User: The target is subunit 31 of Mediator, the transcriptional coactivator complex, from Mucorales fungi.

Target sequence: MTTNGDQEKNRFQIELEFIQCLSNPWYLNNLAQQQYFKDPEFINYLEYLTYWKDPEYAKFVMYPHALYFLDLLQYPQFRDYISTSENTQEVHRMQYYHWMYLRNPPRPSEDPAAAPASAQQEQQPSATSSSSAPTS

Starting 72-residue minibinder: SYLRRLERILEMFEKLDPSIEESKKIIRLLIKIFWLMIRADDNGDDDDDDEEEIEEYFDEVMYILERIERRQ

Here is the predicted structure of the unmutated complex.
């Protein structure tokens, strides 16, 4: 069917694919290098896409952090931040680190490069402030 | 909730216009918070080390932002 419904399906798929690309920090860096962030129409398009944060659209987004990056992209400070290869590499490393922890959580006292404090806290060891508020 | 706190942080981030180095620190902390929120949502751990870690990162962001606010 090649009607307005087909155009809306095509737009939905194009927007979803673009949003999924925003999960890749190097894709964001490439947008900066191609000077898309200097184009006010592109910035308006990024703002338009924030409707994907509504749950009825967000449920289709495979990489939920793409929507967090979309939020950050609304701010020029982040657009400037991700325009530097060094900063982009740091974001990429942080993403890789958390992907590894989601799939293969490290055991305690193993690899300091894996930021063990975060991983150990993920495994629910220390209920410091929340475990025993009640004394009386 | 975490989302309301994020909104306030991003508003302060825009209004206070942190330096390049301050922005770098804040952005790194926000990205860590995002990943922890995703991880916590995914597995649903109780008494959560993730929630405590998220709170620590929020506190650190607020400390940086409040320091910037005071120097204005």
């Amino acid at each position: 069917m090649t009607t307005n419904g087909d155009q809306e399906k095509n737009r939905f798929q194009i927007e979803l694919e673009f949003i999924q690309c925003l999960s890749n920090p190097w894709y964001l860096n490439n947008l900066a290098q191609q000077q898309y962030f200097k184009d006010p129409e592109f910035i308006n398009y990024l703002e338009y896409l924030t409707y994907w944060k509504d749950p009825e659209y967000a449920k289709f987004v495979m990489y939920p952090h793409a929507l967090y990056f979309l939020d950050l992209l609304q701010y020029p400070q982040f657009r400037d931040y991700i325009s530097t290869s060094e900063n982009t590499q740091e974001v990429h490393r942080m993403q890789y680190y958390h992907w590894m922890y989601l799939r293969n959580p490290p055991r305690p006292s193993e690899d300091p490069a894996a930021a063990p404090a975060s991983a150990q806290q993920e495994q629910q060891p220390s209920a410091t402030s929340s475990s025993s508020a009640p004394t009386s | 909730s975490y989302l309301r706190r994020l909104e306030r942080i991003l508003e302060m981030f825009e209004k206070l216009d942190p330096s390049i180095e301050e922005s770098k620190k804040i952005i790194r902390l926000l990205i860590k918070i995002f990943w922890l929120m995703i991880r916590a949502d995914d597995n649903g751990d109780d008494d959560d080390d993730d929630e405590e870690e998220i709170e620590e990162y929020f506190d650190e962001v607020m400390y940086i932002l409040e320091r910037i606010e005071r120097r204005q």

Where does the binder sit?

Reply: It lies against a mostly helical, aromatic-rich surface spanning target Pro64 to Leu102. Binder helix 2 supplies most contacts, while helix 1 meets target Tyr75 and Gln77. All structures and binding effects here are computational predictions, not experimental measurements.

User: What does the binder substitution F34L do?

Reply: It comes out behind in the prediction. Binder Phe34 in helix 2 rests against target Tyr68 and Leu72, whereas leucine keeps only Tyr68. The binder shifts, rearranging neighbouring contacts. A ring probably spans this patch better.

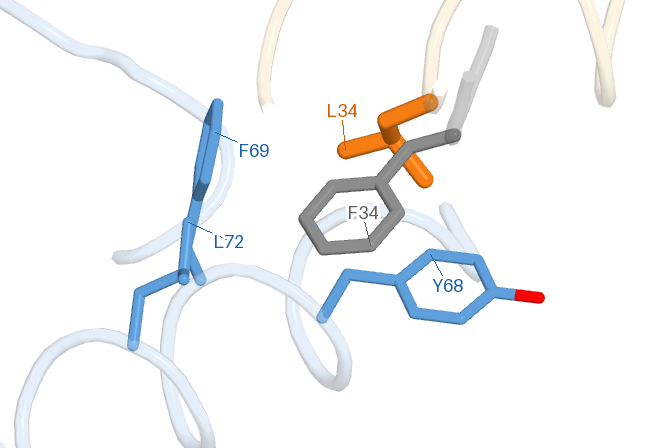
F34L beside target Tyr68, Phe69 and Leu72, with the old side chain gray, the new one orange and target residues blue. In every panel, a dashed line is a polar contact in that particular model; the text goes by what most predictions agree on, which may be fewer bonds.

User: And D49S, in helix 3?

Reply: The prediction is essentially unchanged. Binder Asp49 touches Gln121 in the target's tail, while serine finds no lasting partner and the binder repositions. That contact appears dispensable.

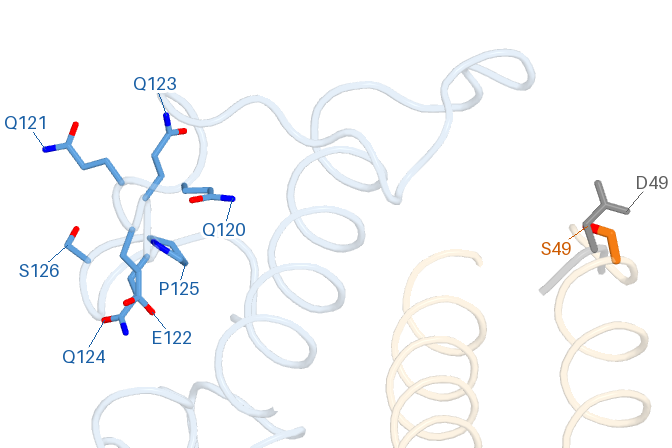
D49S near target residues Gln120 to Ser126.

User: What about F13I, K24R and D50G together?

Reply: The modelled interface deteriorates. Binder Ile13 still meets target Gln77. Arg24 keeps lysine's contact with target Tyr81, adding a hydrogen bond to Asn87 and a salt bridge to Glu90. Gly50 loses aspartate's faint contact with target Gln121. The contacts don't explain the setback, and no single substitution can be blamed.

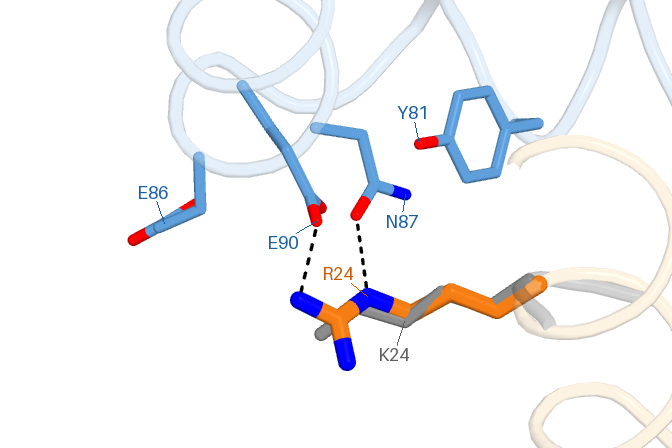
K24R with target Tyr81, Glu86, Asn87 and Glu90.

User: How does a trial of I27E, R39K and E53M fare?

Reply: It is far inferior by the score, and the binder cannot be placed reliably. Beforehand, binder Ile27 lies against target Phe78 and Tyr81, Arg39 meets target Leu102, and Glu53 has no stable partner. Burying a charge against those rings is a plausible cause, but this trial doesn't isolate it.

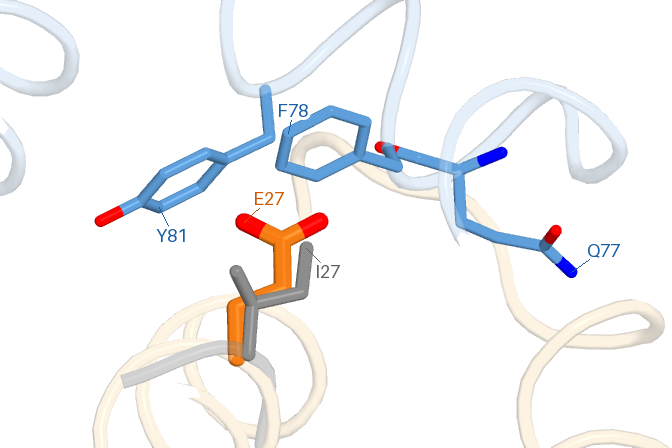
I27E, laid onto the earlier design's pose, with target Gln77, Phe78 and Tyr81.

User: What happens with W35F?

Reply: The modelled interface improves, making this the best design so far. Phenylalanine retains the binder tryptophan's contacts with target His65, Gln95 and His98 as the binder settles differently. The smaller ring may fit more comfortably between them.

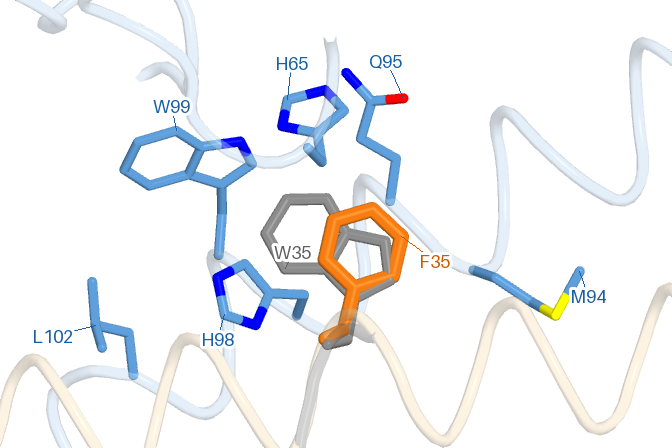
W35F among target His65, Met94, Gln95, His98, Trp99 and Leu102.

User: And F35Q on that design?

Reply: It is predicted to weaken binding sharply. The binder moves, and its glutamine hydrogen-bonds to the backbone of target Met94, touching that residue and His98 but losing His65 and Gln95. A hydrogen bond seems a poor exchange for a ring's broad surface, and Phe35 stays.

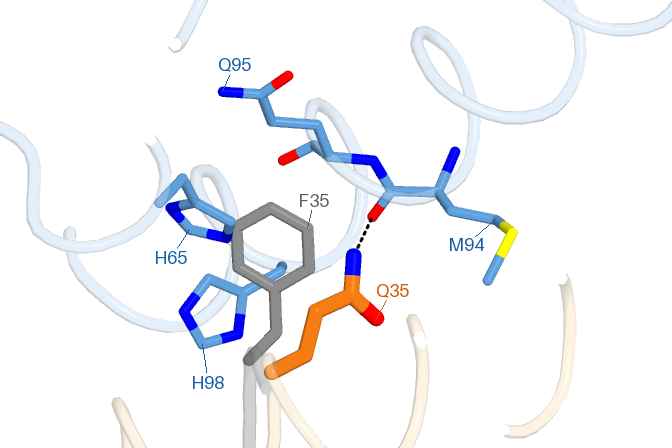
F35Q with target His65, Met94, Gln95 and His98.

User: What does D42G do?

Reply: It comes out about level. Neither aspartate nor glycine at this helix 2 position holds a target contact, so Asp42 apparently contributes little. The substitution is not kept.

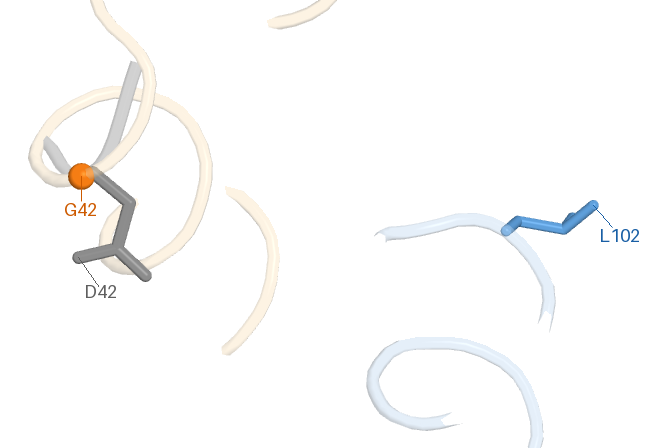
D42G near target Leu102.

User: How about I38D?

Reply: This design is inferior by the score. Binder Ile38 covers target Pro64, His65 and Tyr68, all of which aspartate gives up to hydrogen-bond with His98. Binder Ile31 also loses target Phe69. New contacts form nearby, but they probably cannot replace that nonpolar cover.

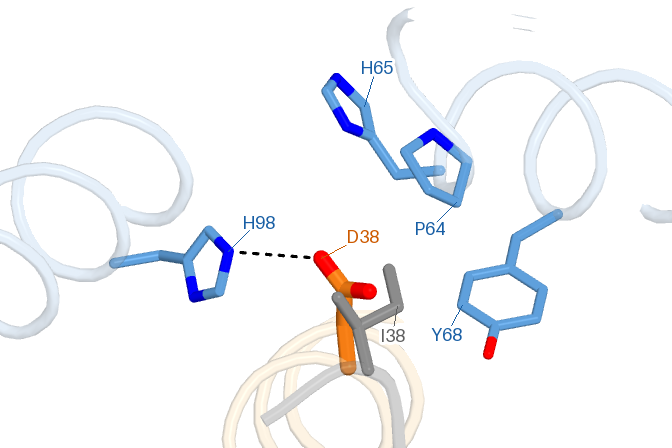
I38D with target Pro64, His65, Tyr68 and His98.

User: And L10V, in helix 1?

Reply: It falls far behind in the prediction. Valine still touches target Tyr75, as leucine does, but binder Ile31 loses target Phe69 while Phe35 gains target Met94. The shorter side chain may alter how the helices sit, though these contacts hardly explain so large a drop.

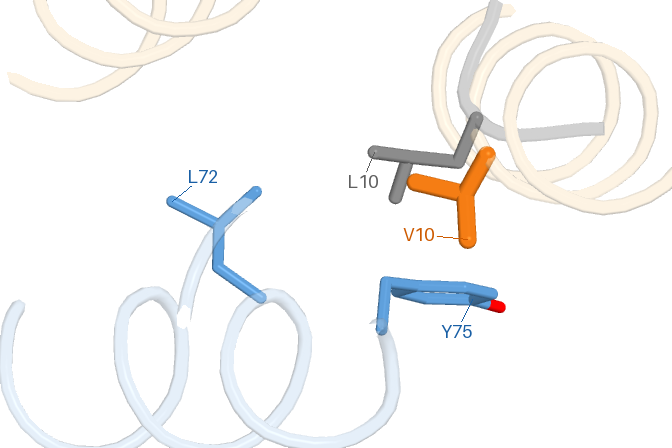
L10V beside target Leu72 and Tyr75.

User: What does F34L do with Phe35 in place?

Reply: The modelled interface deteriorates badly. Leucine keeps target Tyr68 and picks up His65 and Phe69, but again loses Leu72. Binder Leu6 reaches target Tyr68, and Ile31 parts from Phe69. Both backgrounds suggest that a ring reaching Leu72 matters.

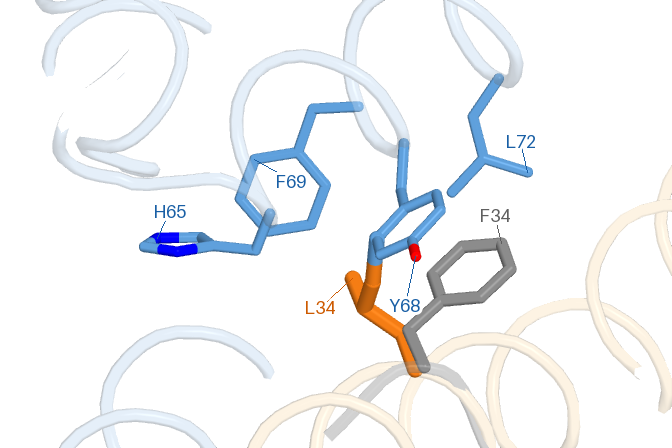
F34L with target His65, Tyr68, Phe69 and Leu72.

User: What about R28E, in helix 2?

Reply: It is predicted to strengthen binding and becomes the best design so far. Binder Arg28 forms a salt bridge with target Glu90. Glutamate instead hydrogen-bonds to target Tyr81 and lies against it and Met94, while binder Ile31 gains target Leu72. These gains apparently outweigh both the lost bridge and the like charge near Glu90.

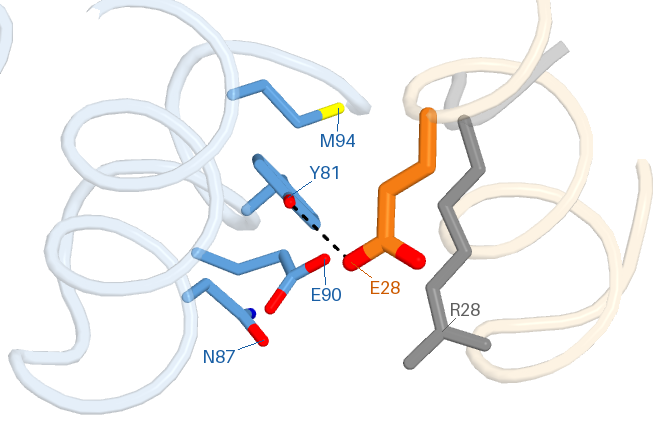
R28E among target Tyr81, Asn87, Glu90 and Met94.

User: How does L10W fare?

Reply: By the score, it is greatly inferior. Tryptophan extends the leucine's contact with target Tyr75 to Leu72 and Gln77, and binder Ile27 also reaches Gln77. Wider contact need not mean better fit: with valine also faring poorly, the position seems tuned to leucine's size and shape.

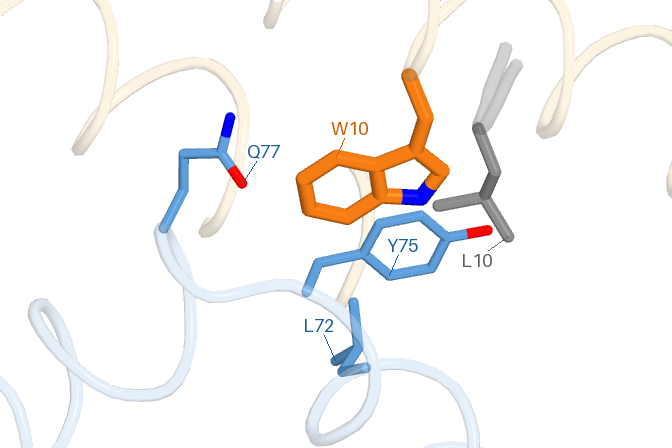
L10W with target Leu72, Tyr75 and Gln77.

User: And F13Y?

Reply: The prediction puts it far behind. Either ring at this helix 1 position rests against target Gln77, so the contacts offer no explanation. The added hydroxyl may be buried without a partner.

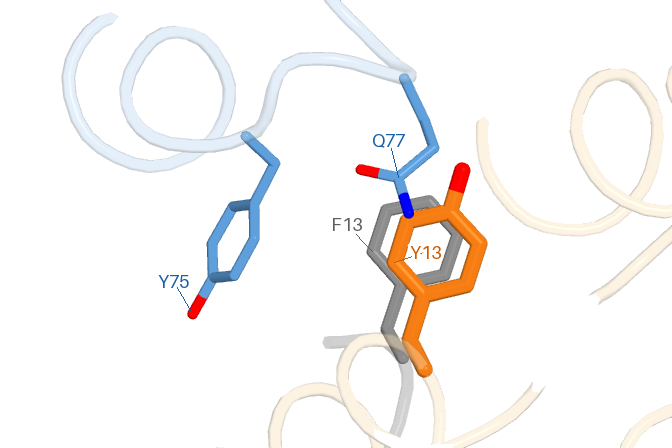
F13Y beside target Tyr75 and Gln77.

User: What happens with L3E, F34Y and D42E together?

Reply: The combination comes out ahead in the prediction and is now the best design so far. Binder Tyr34 preserves the ring contacts with target Tyr68 and Leu72. Glu3 and Glu42 graze target Tyr68 and Leu102 respectively, where their predecessors have no lasting contact. Binder Asp17, in a loop, gains a hydrogen bond to target Gln77. The credit cannot be divided among the substitutions.

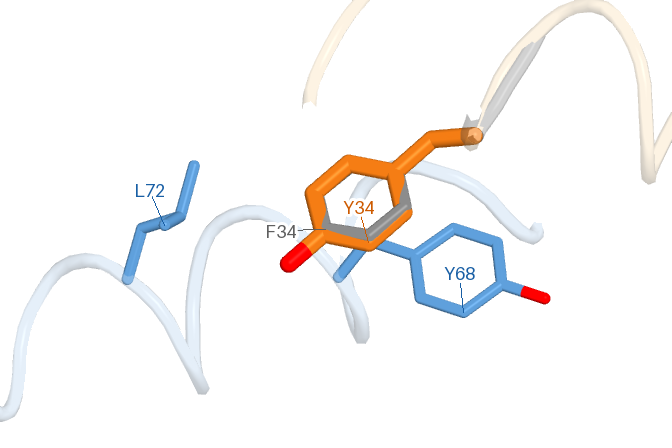
F34Y against target Tyr68 and Leu72.

User: What about E3W, near the start of helix 1?

Reply: It is predicted to weaken binding, so Glu3 stays. Tryptophan leans on target Tyr68 more fully than glutamate does, but the bond between binder Asp17 and target Gln77 disappears. Extra bulk may nudge the helix out of place.

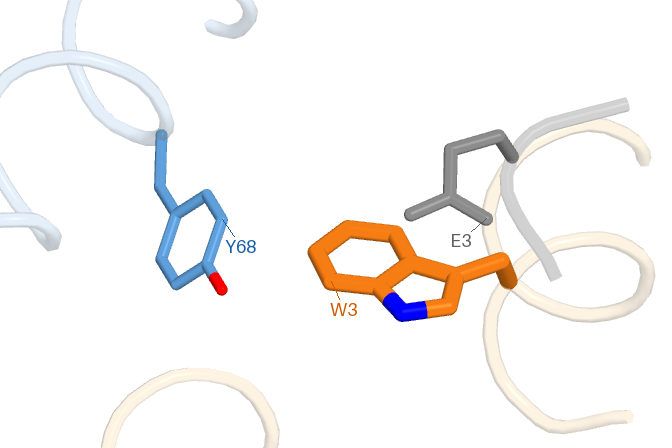
E3W beside target Tyr68.

User: And E14A, in the same helix?

Reply: The score barely moves, and the substitution is not kept. Alanine touches target Tyr75 as glutamate does, suggesting that the charge is unnecessary. The binder shifts, and its Asp17 and Ser23 lose target Gln77 at no evident cost, so that hydrogen bond alone may not explain the preceding outcomes.

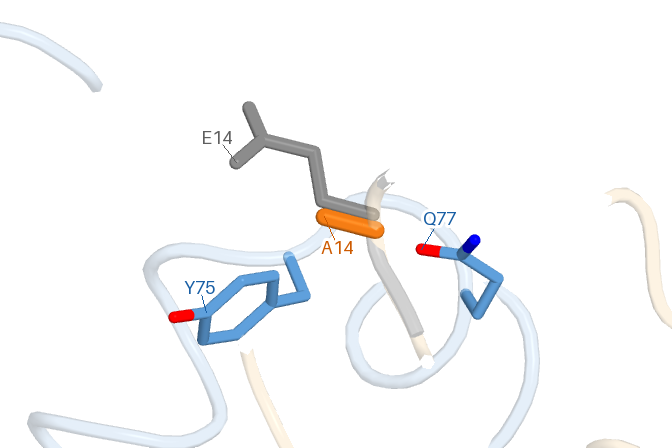
E14A with target Tyr75 and Gln77.

User: Which design is best overall?

Reply: The one carrying L3E, R28E, F34Y, W35F and D42E. It comes out far ahead of the start in the prediction, with a confidently modelled interface.

Its sequence: SYERRLERILEMFEKLDPSIEESKKIIELLIKIYFLMIRADENGDDDDDDEEEIEEYFDEVMYILERIERRQ

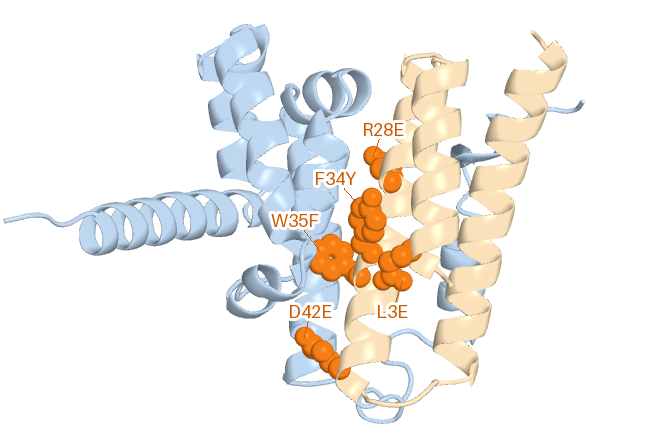
The whole final complex, with the target pale blue, the binder pale orange and side chains that differ from the start as orange spheres.

User: What does this target want from a binder?

Reply: The predictions favor a largely nonpolar face on binder helix 2. Position 34 wants an aromatic ring across target Tyr68 and Leu72. Position 35 prefers phenylalanine against target His65, Gln95 and His98, and position 38 prefers isoleucine to aspartate over target Pro64, His65 and Tyr68. Binder Ile27 and Ile31 complete the face, though neither is tested alone. Beside them, Glu28 bonding to target Tyr81 is favored over an arginine salt bridge.

On helix 1, the predictions favor Leu10 and Phe13 by target Tyr75 and Gln77, while binder positions 14, 42 and 49 look tolerant. They argue against resizing Leu10, adding a hydroxyl to Phe13, placing tryptophan at 3 or leucine at 34, and trading the nonpolar contacts at 35 or 38 for a hydrogen bond.